Designing a minibinder against a Pseudomonas aeruginosa ADP-ribosyltransferase

The starting design is a 92-residue minibinder that lays its second and third helices across strands of the target, an ADP-ribosyltransferase from Pseudomonas aeruginosa. All structures and binding effects here are model predictions, so experiments might show something different.

Target sequence: AFEKSGQAEQVVKTFRGTRGGDAFNAVEEGKVGHDDGYLSTSLNPGVARSFGQGTISTVFGRSGIDVSGISNYKKEKEILYNKETDMRVLLSASDEQGVTRRVLEEAA

Starting binder: SILKRLIELAEQQLKAAEDDDDDDDDDEIDMEMRNLLRQFKSAIKHGKIKLSARIKKQIAMVFLQGLTLKGKSKKAKKKYKKLIKKAKKLVQ

A model of the two together, with the target as the first chain:
């Protein structure tokens, strides 16, 4: 279970990169879906891209937990979302290089 | 209009990204751009804005690249400036 410590109520923008597609490929724009596992994101877009360039997501959410204190790389500024956190796909598009770019927002 | 406001926000985002000190301003611009994206999607869904697929993709790129602009290279910022100029022509 995720820690029950107080979660920030303000929306935080973070980023996630994956080599290929991700769980949200199967989610129609405007609809809600989730990753079955934890969703690892970073406050630093450059760090997020280092994990992969097939899909680059911008994530707006409230329930992510700052886990940088237990990370091997504190510069990653990792924000971790619990398993199966519901996210709405606000926008999904591919750029000229074939990179899928996505905006996700945590569903209330 | 939604598109006119998007251009204003995109220019503010570019200016903020060119400065080194941008914490609070970036957060406010990001939140407003997110809210505008919601409004844009709603307007398309309800037929209030009708755009070709090509133009919708151009506008989508203004949103997507603006939200990831912080910390990107000078090349990325220059590319974003060109996207803004293209989008301005569409709303004129």
């Amino acid at each position: 279970a995720f820690e029950k410590s107080g979660q920030a109520e303000q929306v935080v923008k973070t980023f996630r990169g994956t080599r290929g597609g991700d769980a949200f490929n199967a989610v129609e724009e405007g609809k809600v879906g989730h990753d079955d596992g934890y969703l690892s994101t970073s406050l630093n877009p450059g760090v997020a891209r280092s994990f992969g360039q097939g899909t680059i997501s911008t994530v707006f959410g409230r329930s992510g937990i700052d886990v940088s204190g237990i990370s091997n790389y504190k510069k990653e500024k990792e924000i971790l979302y619990n398993k199966e956190t519901d996210m709405r796909v606000l926008l999904s598009a591919s750029d000229e290089q074939g990179v899928t770019r996505r905006v996700l927002e945590e569903a209330a | 209009s939604i598109l006119k406001r998007l251009i204003e926000l995109a220019e503010q985002q570019l200016k903020a990204a060119e400065d080194d000190d941008d914490d609070d301003d970036d957060d406010e611009i990001d939140m407003e751009m997110r809210n505008l994206l919601r409004q844009f999607k709603s307007a398309i869904k309800h037929g209030k804005i009708k755009l070709s697929a090509r133009i919708k993709k151009q506008i989508a790129m203004v949103f997507l690249q603006g939200l990831t602009l912080k910390g990107k290279s000078k090349k990325a910022k220059k590319k974003y400036k060109k996207l803004i100029k293209k989008a301005k022509k569409l709303v004129q």

On helix 2, binder D30 forms a salt bridge with target K13, R34 and R38 with target E105, and K41 with target E29. Binder L37, along with A60 and L64 on helix 3, rests against target L91. Each step makes one or more swaps in the incumbent, the best binder so far.

Step 1. Problem: Binder L67, on helix 3, touches target F60 and makes a backbone hydrogen bond to target K13. Does L67F cost us any predicted binding? Solution: No, it brings a large predicted gain, and F67 is carried forward. It keeps both contacts and adds target T58 and V103, probably because the ring covers more of this largely nonpolar patch. Binder R34 also reaches target L90, and binder K72 is no longer near the like charge of target R101.

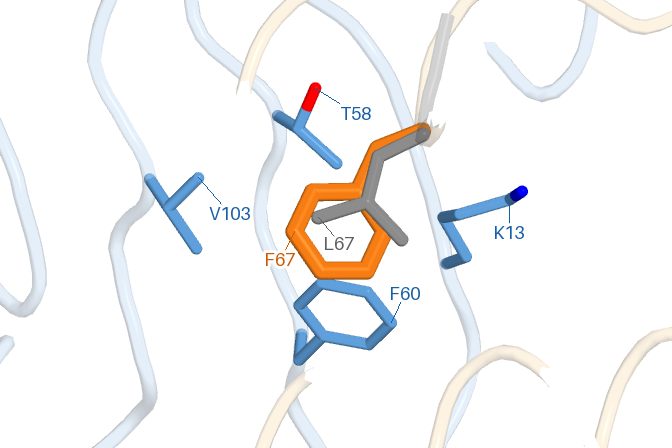
L67F beside target K13, T58, F60 and V103, with the old side chain gray, the new one orange and target residues blue. Throughout, dashed lines are the polar contacts of just the one model drawn; the text follows the consensus of the predictions, so the two can differ.

Step 2. Problem: Binder R34, on helix 2, lies against target F60 and L90 and forms a salt bridge with target E105. How is predicted binding affected by R34Y? Solution: Very negatively, so R34 stays. The variant has no reliable placement on the target. Losing the charge pair may matter in this particular sequence, but there are no contacts to confirm it.

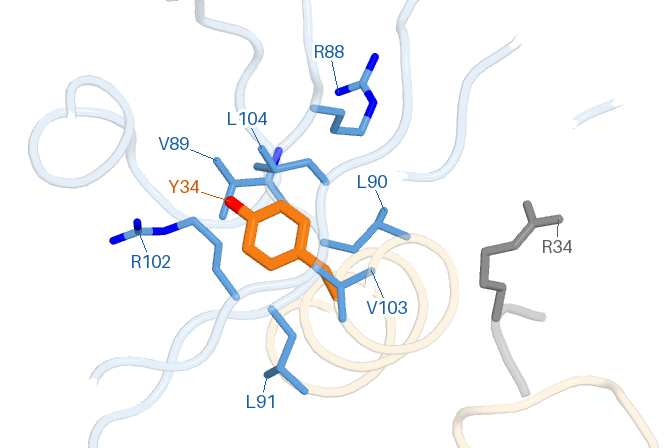
R34Y laid onto the earlier pose, near target L90, L91, V103 and L104.

Step 3. Problem: Binder A60, on helix 3, sits against target L91. Would you expect A60I to destabilise the complex? Solution: Yes, the complex is likely much less stable, and A60 stays. The binder adopts a different pose, in which I60 has no consistent target contact. A branched side chain may be too bulky for the original fit.

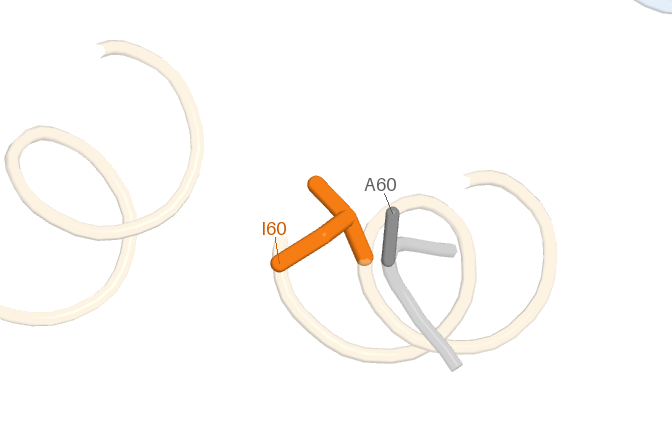
A60I with the old binder laid onto the new pose, and no target residue close enough to draw.

Step 4. Problem: Binder R34 touches target F60 and L90 and pairs with target E105. Is the R34I variant predicted to bind more strongly than the incumbent, or more weakly? Solution: Much more weakly in the model, and it is dropped. No dependable pose emerges. Isoleucine could suit the two nonpolar neighbours, but it offers nothing to the carboxylate of E105.

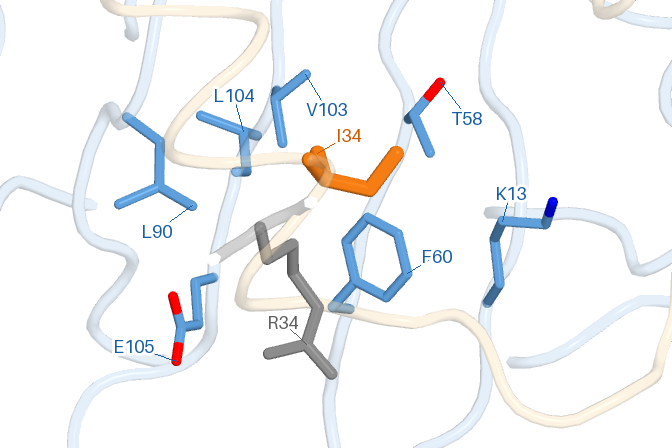
R34I laid onto the earlier pose, near target F60, L90, V103 and E105.

Step 5. Problem: Binder K72, in the loop after helix 3, hydrogen-bonds to the backbone of target P45. Does K72I cost us any predicted binding? Solution: Yes, a great deal is predicted to be lost, so K72 stays. The binder's position becomes uncertain. Isoleucine's side chain cannot make that bond, and a hydrophobic group may be a poor fit for this loop.

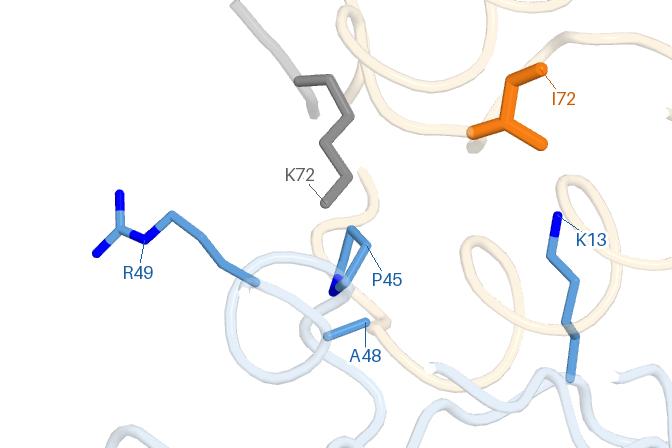
K72I laid onto the earlier pose, near target K13, P45, A48 and R49.

Step 6. Problem: Binder R34 spans target F60, L90 and E105. How is predicted binding affected by R34Q? Solution: Negatively, and the incumbent stands. Q34 still touches F60 but loses L90, and a hydrogen bond to E105 replaces the salt bridge. Binder L37 picks up target V103. Glutamine's polar tip plausibly preserves the pose, while its shorter reach covers less of the site.

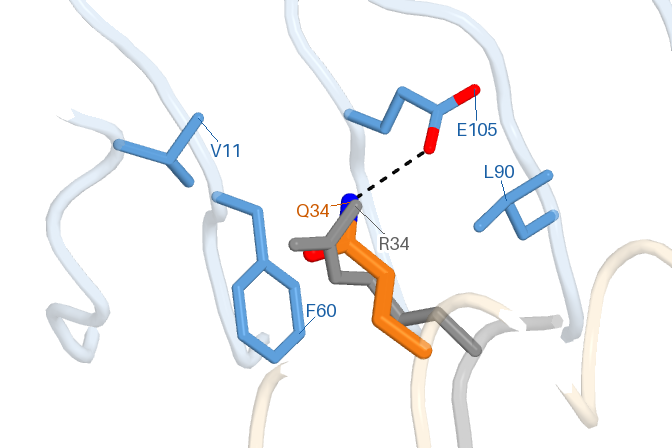
R34Q with target V11, F60, L90 and E105.

Step 7. Problem: On helix 3, binder Q65 touches target R101, while F67 covers target T58, F60 and V103 and makes a backbone hydrogen bond to target K13. Would you expect Q65K/F67M to destabilise the complex? Solution: Yes, it is likely destabilised severely, and the pair is discarded. The model finds no trustworthy pose. Losing the ring at 67 is a plausible cause, given step 1, but the two swaps cannot be separated here.

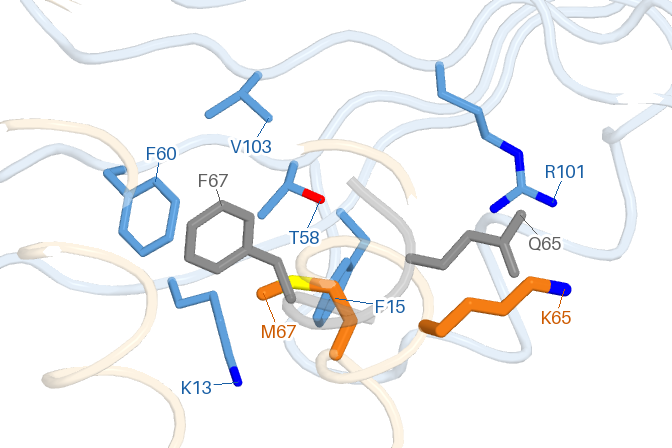
Q65K/F67M with target K13, F15, T58, F60, R101 and V103.

Step 8. Problem: Binder D30, on helix 2, touches target K13 and F60 and forms a salt bridge with K13. Is the D30N variant predicted to be a stronger binder or a weaker one? Solution: A far weaker one in the model, so D30 stays. The pose shifts, and N30 holds no lasting contact. Binder R34 loses target F60, L90 and E105, while binder I2 meets target G30 and L90, and binder R5 also meets L90. Since asparagine is about the size of aspartate, the negative charge probably anchors this helix.

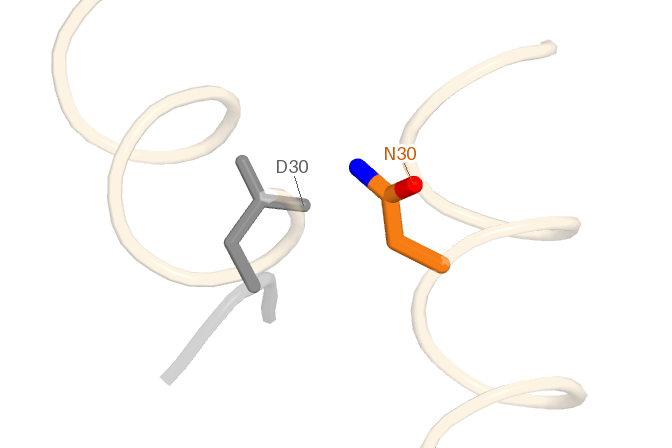
D30N with the old binder laid onto the new pose, and no target residue close enough to draw.

Step 9. Problem: Binder R34 rests on target F60 and L90, with its charge paired to target E105. Does R34L cost us any predicted binding? Solution: Yes, the predicted loss is large, and the swap is dropped. As with isoleucine, no convincing pose is found, which suggests that position 34 needs a polar group for E105.

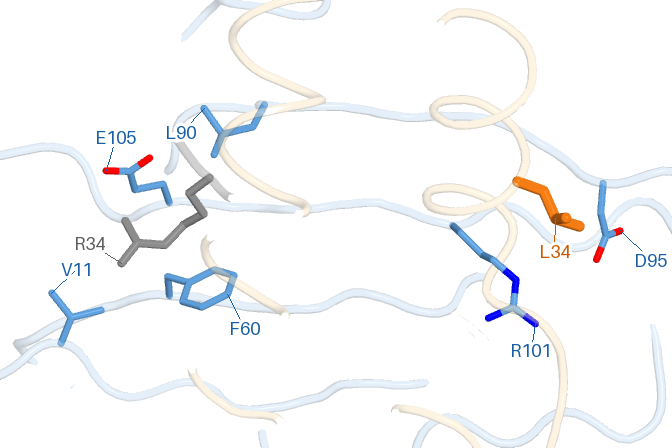
R34L laid onto the earlier pose, near target V11, F60, L90 and E105.

Step 10. Problem: Binder F63, on helix 3, leans on target L91. How is predicted binding affected by F63L? Solution: Negatively, so it is not kept. L63 still touches L91. Binder L64 gains target S92, and binder T68 gains hydrogen bonds to target R49 and R101. However, binder L37 loses target L90, and F67 loses its backbone bond to target K13. These mixed changes give no clear reason for the decline.

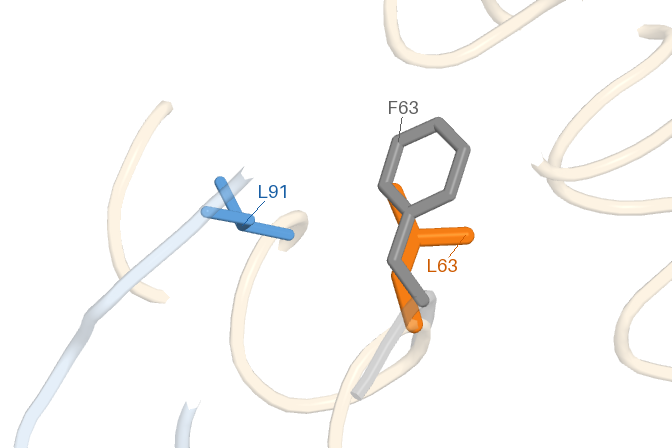
F63L beside target L91.

Step 11. Problem: Binder F63 again starts against target L91. Would you expect F63I to destabilise the complex? Solution: No, the complex is likely stabilised, and this variant becomes the incumbent. I63 keeps L91. Binder D27 gains a salt bridge with target K13, and binder M31 meets target V11 and F60, although R34 loses target L90 and F67 loses its backbone bond to K13. Leucine also touches L91, so isoleucine's advantage may lie in how its shape seats neighbouring helix 2.

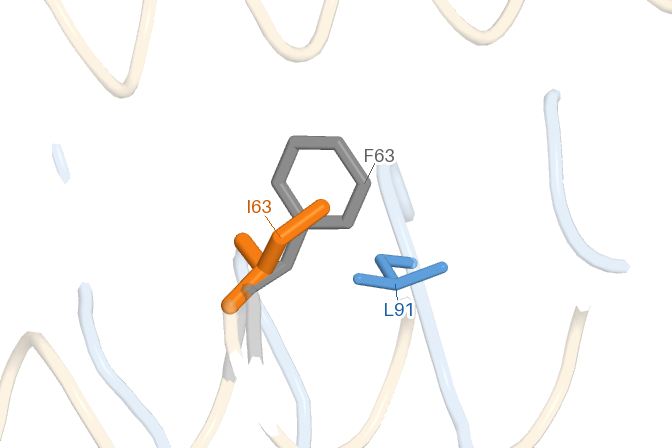
F63I beside target L91.

Step 12. Problem: Binder R34 now touches target F60 and E105, keeping its salt bridge, and binder K70 in the loop touches target P45. Is R34K/K70Y predicted to be a stronger binder or a weaker one? Solution: A much weaker one in the model, and neither swap is kept. Its placement is unreliable. Retaining a positive charge at 34 is not enough in this pair, though either swap could be responsible.

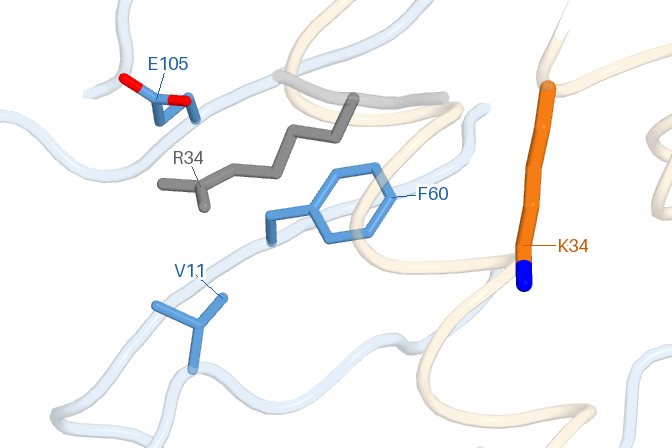
R34K laid onto the earlier pose, near target V11, F60 and E105.

Step 13. Problem: Binder R34 contacts target F60 and pairs with target E105, and binder Q65 touches target R101. Does R34Y/Q65K cost us any predicted binding? Solution: No, it is predicted to gain binding, and both swaps join the incumbent. Y34 lies against target F60, L90 and E105 and hydrogen-bonds to E105. K65 keeps R101, and binder K41 gains target L90. Tyrosine offers both a nonpolar face and a polar tip, which seems to suit this site. Yet it fares badly in step 2, so its value apparently depends on I63, K65 or both, and neither swap earns sole credit.

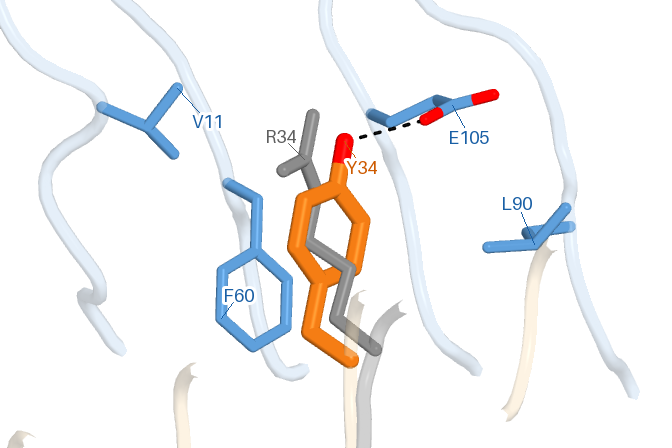
R34Y with target V11, F60, L90 and E105.

Step 14. Problem: Binder K65 lies against target R101. How is predicted binding affected by K65N? Solution: Very negatively, so K65 stays. The model can no longer place the binder with confidence. Both lysine and the original glutamine reach R101, so asparagine may simply be too short, though the lost charge could also matter alongside Y34.

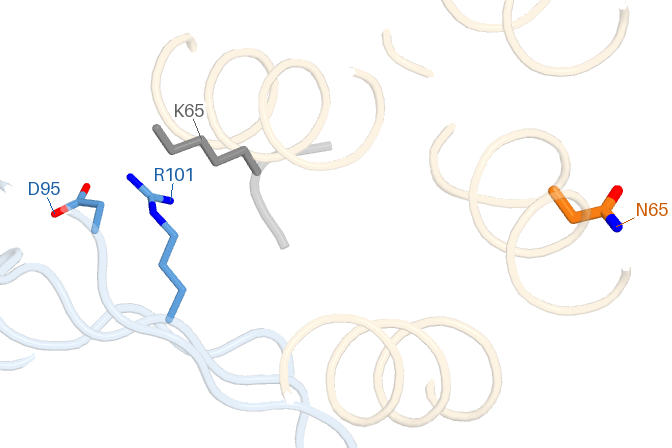
K65N laid onto the earlier pose, near target D95 and R101.

Step 15. Problem: On helix 3, binder M61 touches target A93, and binder I63 touches target L91. Would you expect M61F/I63E to destabilise the complex? Solution: Yes, it is likely destabilised greatly, and the incumbent stands. No credible pose results. A charge against nonpolar L91 could be costly, and a rigid ring could crowd A93, but neither is tested alone.

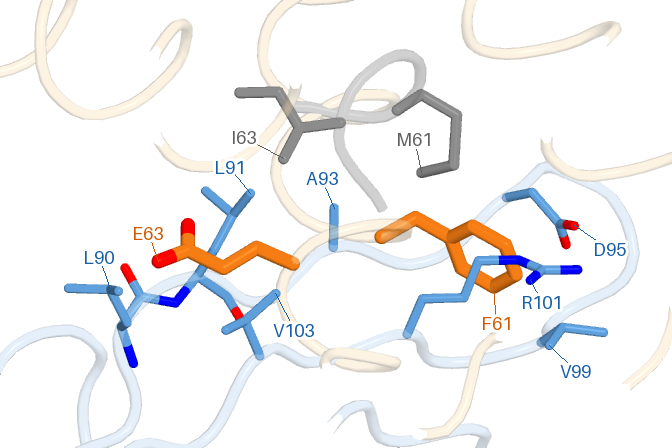
M61F/I63E laid onto the earlier pose, near target L90, L91, A93 and D95.

Step 16. Problem: On helix 2, binder D26 only grazes target K13, while binder D27 forms a salt bridge with it. Is D26N/D27G predicted to be a stronger binder or a weaker one? Solution: Neither; its predicted binding is about equal, and the incumbent is retained. N26 and G27 merely brush K13. The D27 bridge seems dispensable, perhaps because binder D30 remains available to the same lysine.

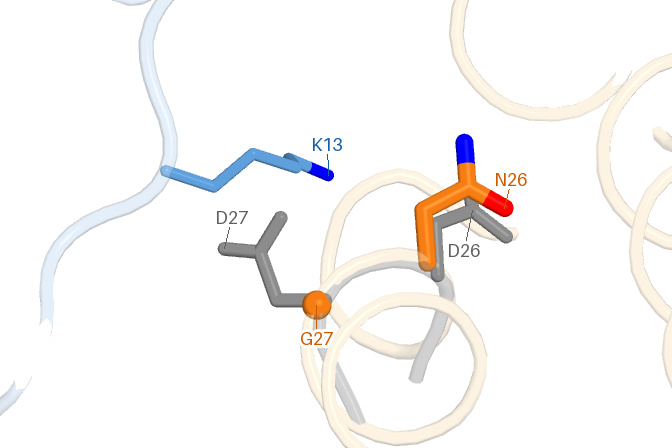
D26N/D27G beside target K13.

The best design overall comes from step 13 and carries R34Y/F63I/Q65K/L67F. It has a confidently modelled interface and is predicted to bind far better than the start.

Final binder: SILKRLIELAEQQLKAAEDDDDDDDDDEIDMEMYNLLRQFKSAIKHGKIKLSARIKKQIAMVILKGFTLKGKSKKAKKKYKKLIKKAKKLVQ

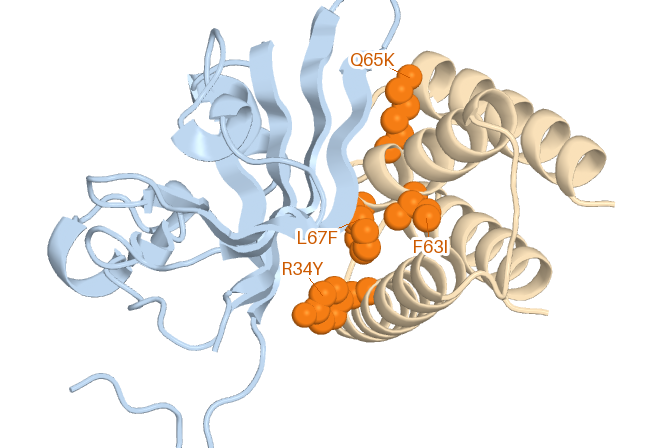
The whole final complex, with the target pale blue, the binder pale orange and the side chains that differ from the start as orange spheres.

Against this target, the predictions favor close nonpolar packing on the strands, bordered by polar anchors. Binder position 67 does best with phenylalanine over target T58, F60 and V103. Around target L91, they favor a small residue at binder 60 and isoleucine at 63, with L37 and L64 completing the packing. Binder 30 needs its negative charge facing target K13, whereas the charges at 26 and 27 appear optional.

Binder 34 is best served by a long side chain that covers target F60 and offers a polar tip to target E105: arginine, or tyrosine when I63 and K65 accompany it. The predictions also favor a long side chain at 65, beside target R101, and keeping lysine at 72. They disfavor purely aliphatic residues at 34, isoleucine at 60 or 72, leucine at 63, and asparagine at 30 or 65. Because one swap can fare differently as the rest of the binder changes, each preference is safest in the setting where it appears.